# Side-chain changes in a nanobody directed at a type III pantothenate kinase

The site on this type III pantothenate kinase from Sphaerobacteraceae poses a mixed chemical problem. Helix ends and adjoining loops expose polar backbone groups among nonpolar patches and side chains of both charges, and a binder must cover this surface without stranding polar atoms away from water. The binder here is a 123-residue nanobody. All structures and effects on binding are computed, and none has been tested by experiment.

Target sequence: MLLVLDVSNRQTAVALFDADRSGPWWISTDPNRTADEVGLLLETLLRHRGVDPTRLRGAVLGSVVPALTRTVSQACARYLGLEPLVVGPGVRTGVRVRTDNPREVGPDRIANALAAFRRYGGPAVVVDFSSTTTFDAVSAQGDYLGSAIAPGLDMASGALAQRAAQLREVELLRPERVIGRNTVAAIQSGLVFGFAALVDGIAERMKSELGGGRVIATGPDVGPVQAEARSIDVVDPMLTLDGLHLIWELNAGEGSSR

Starting nanobody: QVKLEESGGGSVQAGGSLRLSCAASGHFSSNAIMGWFRQVPGKEREGVARILLSEGRAWYADSVRDRFTISQDNAKNTVYLQMNSLKLEDTAIYYCTLQPIGRSPVGGYPDVWGQGTQVTVSS

The two are predicted to dock like this:
């Protein structure tokens, strides 16, 4: 049984991989948490699910929050008796990164590219609807070629509320019509239909550069947009976690050859 | 290089006791998790017990809780597994393991494995 941890900017996913996947369970991401707070949360989640920590044969950690990488590792050691494999430099990822500065590509985007290629083939475009909206291009051979980055839905909604005195934050719901007849509907239209158009425009341009391919969507904020973005072929909410699992397996094979 | 030397395996009747020892030698961080895994032929390795050397906190598989005790002698870089009330199902090859803390494990967890010592419980 493998523990998989994905520390994102807003939420941290906790999952277990055995014959089947259990979870994910979600913890808010708080950079100020101590190793004891994280350790108690992790231990409590596992105990609540009836999971004996000694059944864990390993752990893998992907983190985009540097303050929590060490904290989560310490929590695993002190509360679970495990040192996680931290996805980063020196770890075999199964993905060649063909960008100018490969070290700038976060572990979540590498995991997404690997999982997208292994599950759906290449070429592919991965669209991740999280704190930002990211588009990652994967070659026919499974290489990470590059990206585009746009604001996330929550970021865009918050910006409207903060920067326009007559606008306020609204629920991210699809309005009935694109021509909004009040401020709430107008904001919802621009966010939902506007981001669907943004996704389709960028994905089409990337597919043209790639010579085809599938568009795989993931991330917590895909819901409002998925029905309106015609370019999305697959919604896979587990993509990052599956990718982290695959990375662990690649490294376990090298170290466990005894 | 870190090397692990197990000792104390052997044959015992059900209800009996054995004590396994594992001495760690070579260059490694004194901040480590040491422990024991076991393997029944034809089955996957399973965790039995482990101890965080810096704090002395131990974790036990449910199947061995209250029967097995892991302990340490940091002066000798040695961990022990006291196995009491042994059952037929405890028959396995027992492996000592070591994982340094503060270093991401390359090639899965744990990084370091002993050669194993046979424990046989008979009726």
């Amino acid at each position: 049984m493998l523990l998989v941890l994905d520390v994102s900017n807003r939420q941290t996913a906790v999952a277990l991989f055995d014959a089947d996947r259990s979870g994910p369970w979600w913890i808010s991401t708080d950079p100020n948490r101590t190793a004891d707070e994280v350790g108690l949360l992790l231990e409590t989640l596992l105990r609540h699910r009836g999971v004996d920590p000694t059944r864990l044969r390993g752990a893998v950690l992907g983190s985009v929050v540097p303050a929590l990488t060490r904290t989560v590792s310490q929590a695993c050691a002190r509360y679970l008796g495990l040192e996680p494999l931290v996805v980063g430099p020196g770890v075999r990822t199964g993905v060649r990164v063909r960008t100018d500065n490969p070290r700038e590509v976060g572990p979540d985007r590498i995991a997404n590219a690997l999982a997208a290629f292994r599950r759906y083939g290449g070429p592919a475009v991965v669209v991740d609807f999280s704190s930002t909206t990211t588009f990652d291009a994967v070659s026919a051979q499974g290489d990470y070629l590059g990206s585009a980055i746009a604001p996330g839905l929550d970021m865009a909604s918050g910006a409207l509320a903060q920067r326009a005195a007559q606008l306020r934050e609204v629920e991210l719901l699809r309005p009935e019509r694109v021509i909004g007849r009040n401020t709430v509907a107008a904001i919802q239209s621009g966010l939902v239909f506007g981001f669907a158009a943004l996704v389709d425009g960028i994905a089409e341009r990337m597919k043209s550069e790639l010579g085809g391919g599938r568009v795989i969507a993931t991330g917590p904020d895909v819901g409002p947009v998925q029905a309106e973005a015609r370019s999305i072929d697959v919604v896979d909410p587990m993509l990052t976690l599956d990718g982290l699992h695959l990375i662990w397996e690649l490294n376990a094979g090298e170290g466990s050859s005894r | 290089q870190v090397k692990l030397e197990e000792s104390g395996g052997g044959s015992v009747q059900a209800g009996g006791s054995l004590r396994l020892s594992c001495a760690a030698s070579g260059h490694f961080s004194s901040n480590a998790i040491m422990g024991w895994f076991r393997q029944v032929p034809g089955k996957e390795r399973e965790g039995v017990a482990r101890i965080l050397l810096s704090e002395g906190r131990a974790w036990y598989a449910d199947s061995v809780r209250d029967r097995f005790t892991i302990s340490q002698d940091n002066a000798k870089n040695t961990v022990y597994l006291q196995m009491n009330s042994l059952k037929l199902e405890d028959t396995a090859i027992y492996y000592c393991t070591l994982q340094p803390i503060g270093r991401s494990p390359v090639g899965g967890y744990p990084d370091v494995w002993g050669q194993g010592t046979q424990v046989t419980v008979s009726s």

Residues are numbered sequentially along each chain, without an antibody numbering scheme. Every change is made in the nanobody, and each variant is compared with the parent, the best design up to that point.

## 1. Ile33→Ala, Ile101→Tyr and Pro105→Val

Ile33 in CDR1 rests against target Ala77, Gly81 and Leu82. In CDR3, Ile101 also touches Ala77, and Pro105 lies along target Glu83, Pro84 and Leu85.

Predicted affinity is much lower, and the parent is kept. The model finds no reliable binding arrangement. Altering several nonpolar contacts at once may spoil the fit, but no single change can be blamed.

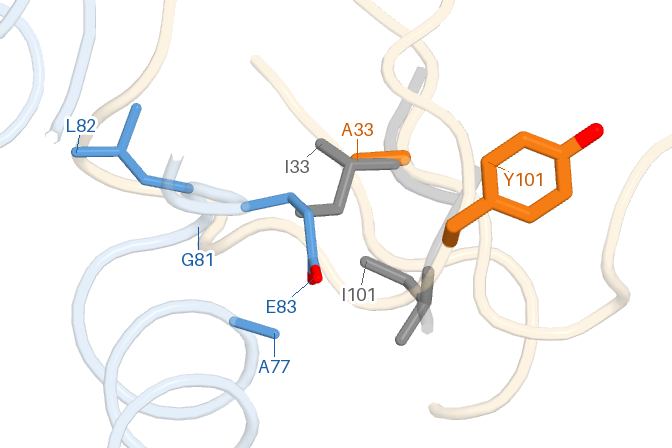
Ile33→Ala and Ile101→Tyr on the parent's pose near target Ala77, Gly81, Leu82 and Glu83, with old side chains gray, new ones orange and target residues blue. These views use one predicted model apiece and draw its polar contacts as dashes; the discussion ignores those that don't recur across predictions.

## 2. Gln99→Asn

Gln99 in CDR3 leans against target Glu83. Asparagine keeps its amide on a shorter stem.

The variant is expected to be a far weaker binder and is dropped. It has no dependable modeled pose, and the modest original contact does not explain so large an effect.

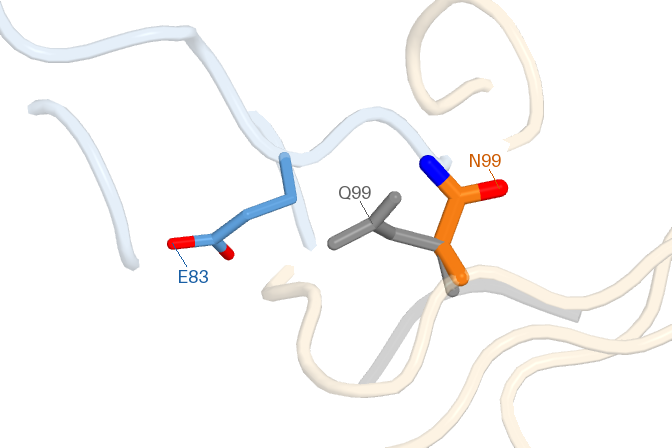
Gln99→Asn on the parent's pose beside target Glu83.

## 3. Arg57→Asn, Gly107→Phe and Asp111→Arg

Nanobody Arg57 in CDR2 forms a salt bridge with target Glu43 and a hydrogen bond to the backbone of target Arg78. In CDR3, Gly107 bonds backbone to backbone with target Asn251, while Asp111 only grazes target Arg258.

This combination has much lower predicted affinity and is not retained. Its placement on the target is uncertain. Losing the salt bridge or crowding the glycine position could be responsible, but the effects cannot be separated.

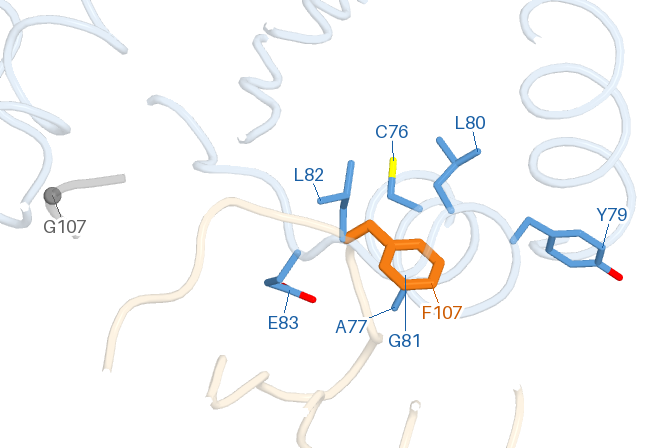
Gly107→Phe on the parent's pose, shown with target Cys76, Ala77 and Tyr79 through Glu83.

## 4. Arg50→Pro and Arg103→Thr

Arg50 in CDR2 hydrogen-bonds to the backbone of target Pro53, Leu80 and Gly81, and lies against Gly81 and Leu82. Arg103 in CDR3 scarcely reaches target Glu83.

A far weaker binder is expected, so the parent stands. No credible pose emerges. The change at 50 is the likelier cause, since proline cannot donate hydrogen bonds to backbone carbonyls, although it is not tested alone.

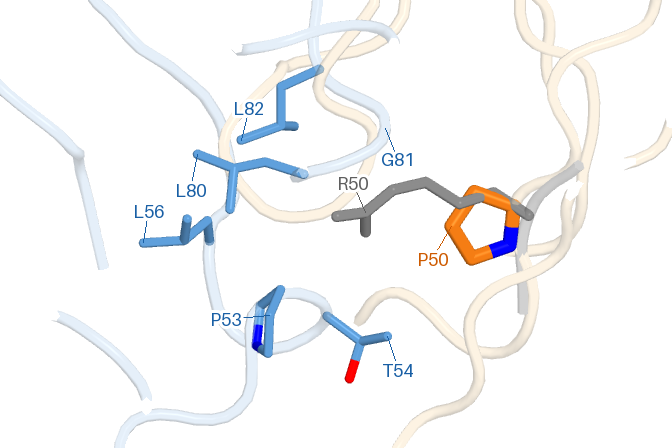
Arg50→Pro on the parent's pose among target Pro53, Thr54, Leu56, Leu80, Gly81 and Leu82.

## 5. Ile33→Phe and Ser104→Phe

Ile33 covers target Ala77, Gly81 and Leu82. Ser104 in CDR3 touches target Val86 and hydrogen-bonds to its backbone.

Predicted affinity falls far below the parent's, and both changes are discarded. The model cannot place the variant with confidence, perhaps because one or both aromatic rings exceed the available space.

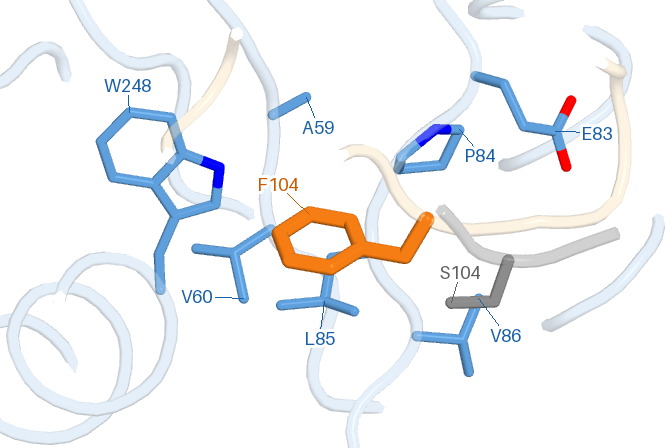
Ser104→Phe on the parent's pose near target Glu83 through Val86 and Trp248.

## 6. Gly108→Asp

Gly108 in CDR3 brushes target Asn251 and Ala252.

The variant is set aside, as it is expected to be a much weaker binder. Asp108 finds no stable partner and the pose shifts. Arg50, Gln99 and Ile101 gain contacts, but Ser104 loses its bond to target Val86 and Pro105 leaves target Glu83 and Pro84. A carboxylate, which is costly to remove from water, may be unsuited to this spot.

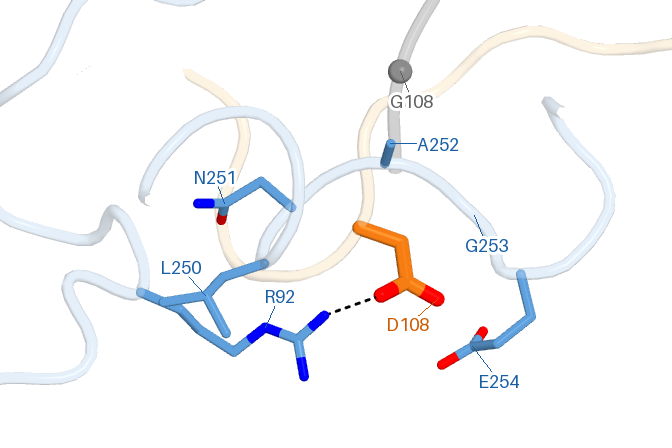
Gly108→Asp near target Leu250 through Glu254, with the parent laid onto the variant's pose.

## 7. Trp59→Val and Ser104→Gly

Trp59 in CDR2 spans target Arg78 through Gly81 and hydrogen-bonds to the backbone of Tyr79. Ser104 contacts target Val86.

Predicted affinity is higher, and this variant becomes the parent. Val59 still touches target Tyr79, Leu80 and Gly81, while Gly104 makes no lasting contact. In the shifted pose, Leu52 reaches target Ala77, and nanobody Arg57 trades target Glu43 for Asp36 as its salt-bridge partner, though it also nears the like-charged Arg78. Arg50 loses its bonds to target Pro53 and Leu80. Smaller side chains may let the nanobody settle differently, but this pair alone does not show which change matters.

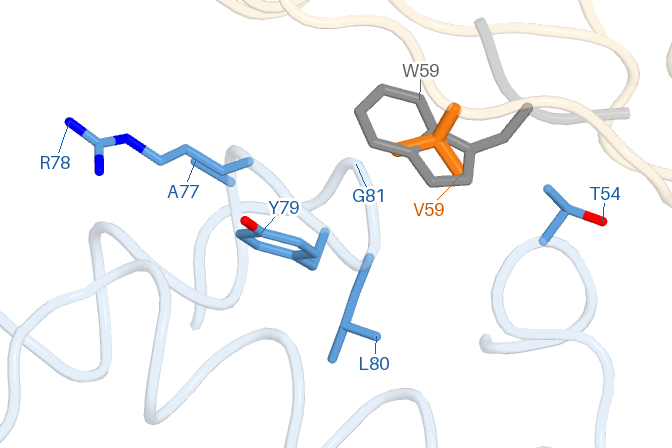
Trp59→Val beside target Thr54 and Ala77 through Gly81.

## 8. Val59→Trp and Ile101→Val

Val59 sits on target Tyr79, Leu80 and Gly81, and Ile101 now rests on target Glu83.

The result is expected to be a weaker binder, leaving variant 7 as the parent. Trp59 recovers its earlier contacts, Val101 touches target Ala77, and Arg50 gains backbone hydrogen bonds. However, Leu52 leaves Ala77 and the salt bridge to target Asp36 disappears. The extra contacts of a large ring may come at a cost to its neighbors.

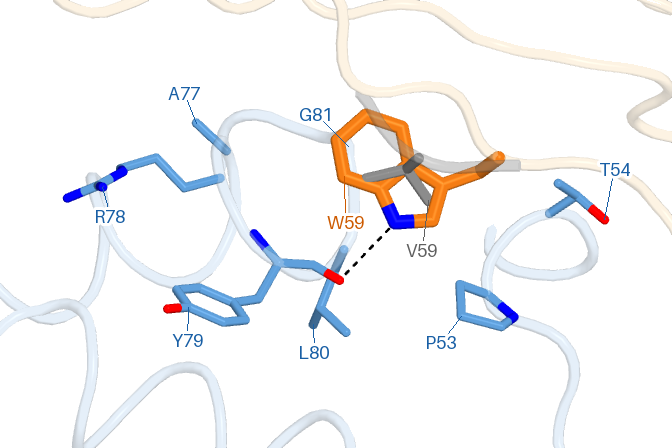
Val59→Trp near target Pro53, Thr54 and Ala77 through Gly81.

## 9. Ile101→Val

Ile101, which rests on target Glu83, is shortened by a carbon.

Predicted affinity is essentially unchanged, and the parent keeps isoleucine. Val101 makes the same contact, so the extra carbon seems dispensable. This points to Trp59 as the likely liability in variant 8.

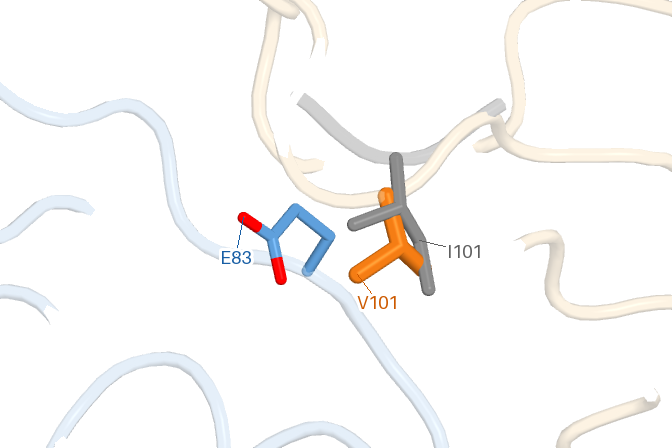
Ile101→Val next to target Glu83.

## 10. Ile33→His, Arg50→Lys and Ile101→Arg

In the parent, Ile33 touches target Ala77, Gly81 and Leu82, Arg50 bonds to the Gly81 backbone, and Ile101 meets target Glu83.

With much lower predicted affinity, the variant is not carried forward. His33 bonds to the Ala77 backbone but gives up Leu82, Lys50 keeps the Gly81 bond, and Arg101 forms a salt bridge with Glu83. The pose shifts, bringing Val106 onto target Leu85 and taking Gln99 off Glu83. The new polar contacts may not repay the cost of shedding water, though no change is singled out.

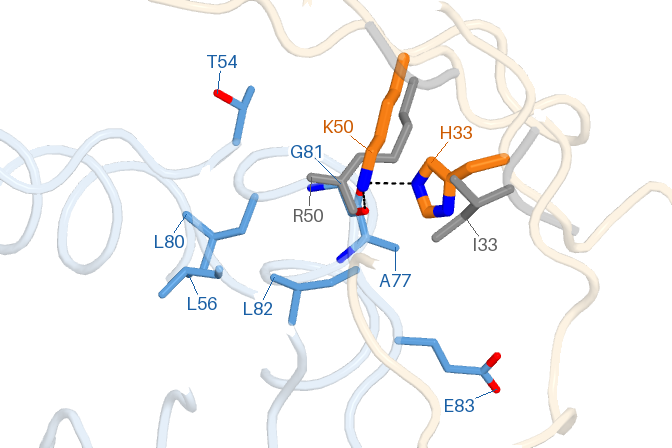
Ile33→His and Arg50→Lys near target Ala77 and Leu80 through Glu83.

## 11. Ile33→Val and Gly107→Asn

Ile33 contacts target Ala77, Gly81 and Leu82, whereas Gly107 now just skims target Leu85.

A weaker binder is expected, and the parent is retained. Asn107 touches target Ala252 and bonds through its backbone to target Trp248, but Val33 keeps only Gly81, which Val59 loses. Thinner nonpolar coverage may outweigh the gains, although either change could contribute.

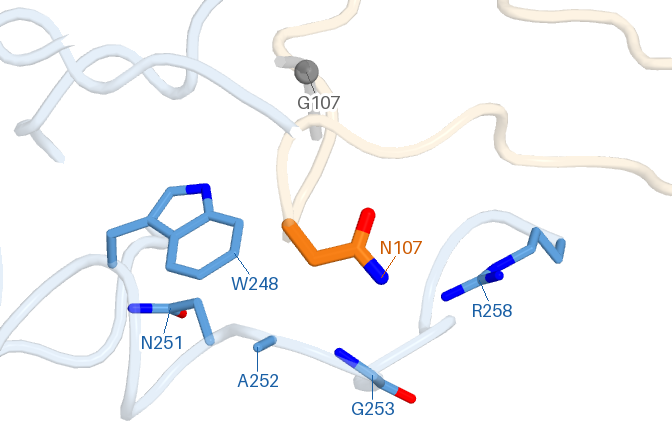
Gly107→Asn near target Trp248, Asn251 and Ala252, with the parent laid onto the variant's pose.

## 12. Asp111→Arg

Asp111 in CDR3 has no persistent contact with the target, and this change reverses its charge.

Predicted affinity is higher, making this the new parent. Arg111 has no steady partner either. Elsewhere, the Gly102 backbone bonds to target Glu83 and the Gly107 backbone to target Ala59 and Trp248, while Gln99 leaves Glu83 and Val59 leaves target Gly81. The effect is presumably indirect, through loop shape or overall charge. It also suggests that the other changes account for the loss in variant 3, although the parent differs.

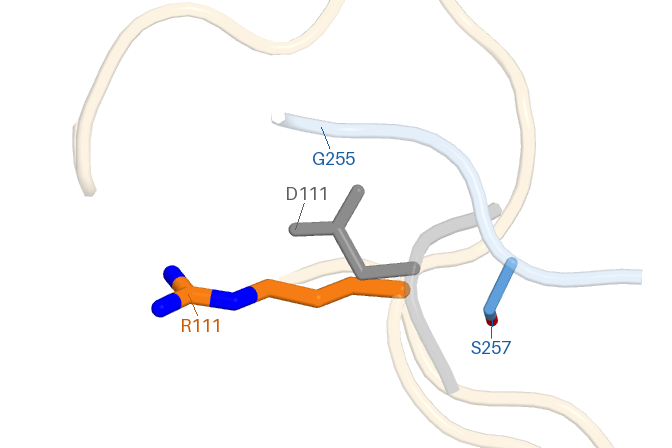
Asp111→Arg shown with target Gly255 and Ser257.

## 13. Arg103→Gln, Val106→Pro and Gly108→Pro

All three positions lie in CDR3. Arg103 has no steady partner, while Val106 and Gly108 form backbone-to-backbone hydrogen bonds with target Leu85 and Glu83, respectively.

The variant is expected to be a stronger binder and replaces the parent. Gln103 remains free, Pro106 lies along target Glu83, Pro84 and Leu85, and Pro108 meets target Trp248 and Ala252. Framework Phe37 reaches target Arg57, and Arg50 gains bonds to the backbone of target Pro53 and Leu56. Ile33 loses target Ala77, and Gly107 loses its bonds to target Ala59 and Trp248. The prolines plausibly stiffen the loop while supplying nonpolar surface, but the credit belongs to the set.

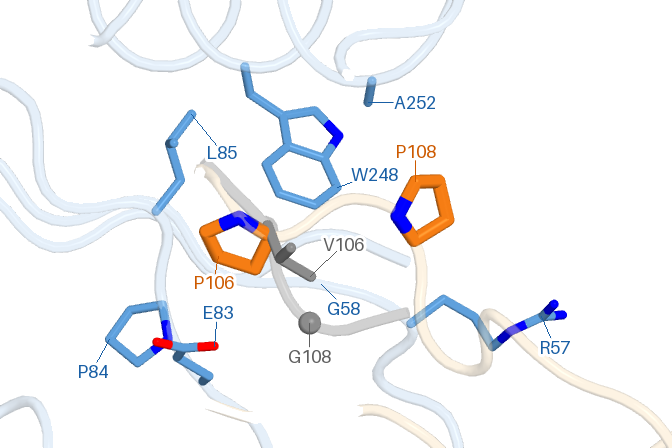
Val106→Pro and Gly108→Pro near target Glu83 through Leu85, Trp248 and Ala252.

## 14. Arg50→Tyr

Arg50 now bonds to the backbone of target Pro53, Leu56, Leu80 and Gly81, and lies against Gly81 and Leu82.

Predicted affinity is much lower, so arginine stays. The nanobody adopts a different pose, with Tyr50 against target Leu40. A phenol probably cannot replace a guanidinium group that serves several carbonyls at once.

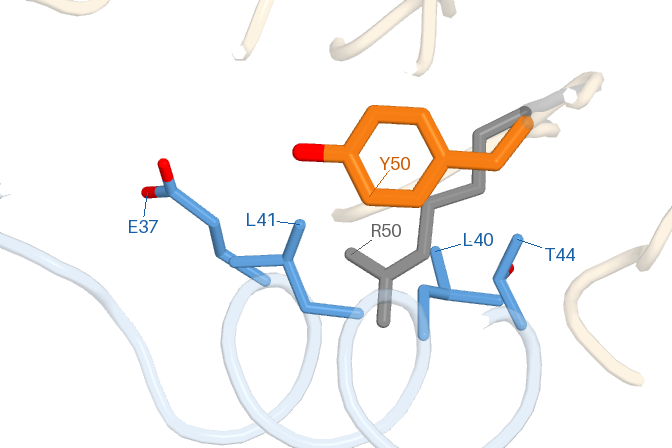
Arg50→Tyr near target Glu37, Leu40, Leu41 and Thr44, with the parent laid onto the variant's pose.

## The resulting design and its site

Variant 13 is the best design overall, with a confidently modeled interface and much higher predicted affinity than the start. It carries Trp59→Val, Arg103→Gln, Ser104→Gly, Val106→Pro, Gly108→Pro and Asp111→Arg.

Final nanobody: QVKLEESGGGSVQAGGSLRLSCAASGHFSSNAIMGWFRQVPGKEREGVARILLSEGRAVYADSVRDRFTISQDNAKNTVYLQMNSLKLEDTAIYYCTLQPIGQGPPGPYPRVWGQGTQVTVSS

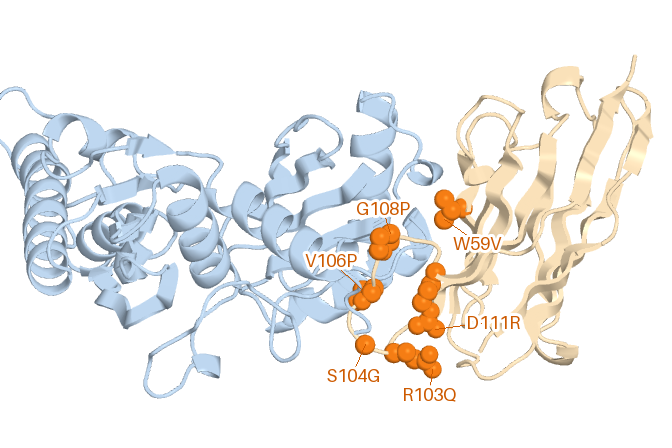
The final complex, with the target pale blue, the nanobody pale orange and side chains that differ from the start as orange spheres.

The predictions favor arginine at nanobody position 50, donating hydrogen bonds to the target backbone around Pro53, Leu56, Leu80 and Gly81. Around it they favor aliphatic side chains: Ile33 on target Gly81 and Leu82, Leu52 on target Ala77 and Arg78, and a compact valine at 59 on target Tyr79 and Leu80. Nanobody Glu55, Arg57 and Asp62 pair with target Arg78, Asp36 and Arg47, respectively.

In CDR3, isoleucine or valine suits position 101 against target Glu83, and Tyr109 rests on target Arg57 and Leu82. Prolines at 106 and 108, introduced alongside Gln103, cover target Glu83 through Leu85 and the Trp248 and Ala252 patch. Arginine is preferred to aspartate at 111 despite making no steady contact.

The predictions disfavor Tyr50, Asn99, Asp108 and probably Trp59. Every variant replacing Ile33 or Gly107 also fares worse, though always with other changes present. An added hydrogen bond or salt bridge does not by itself ensure higher predicted affinity at this site.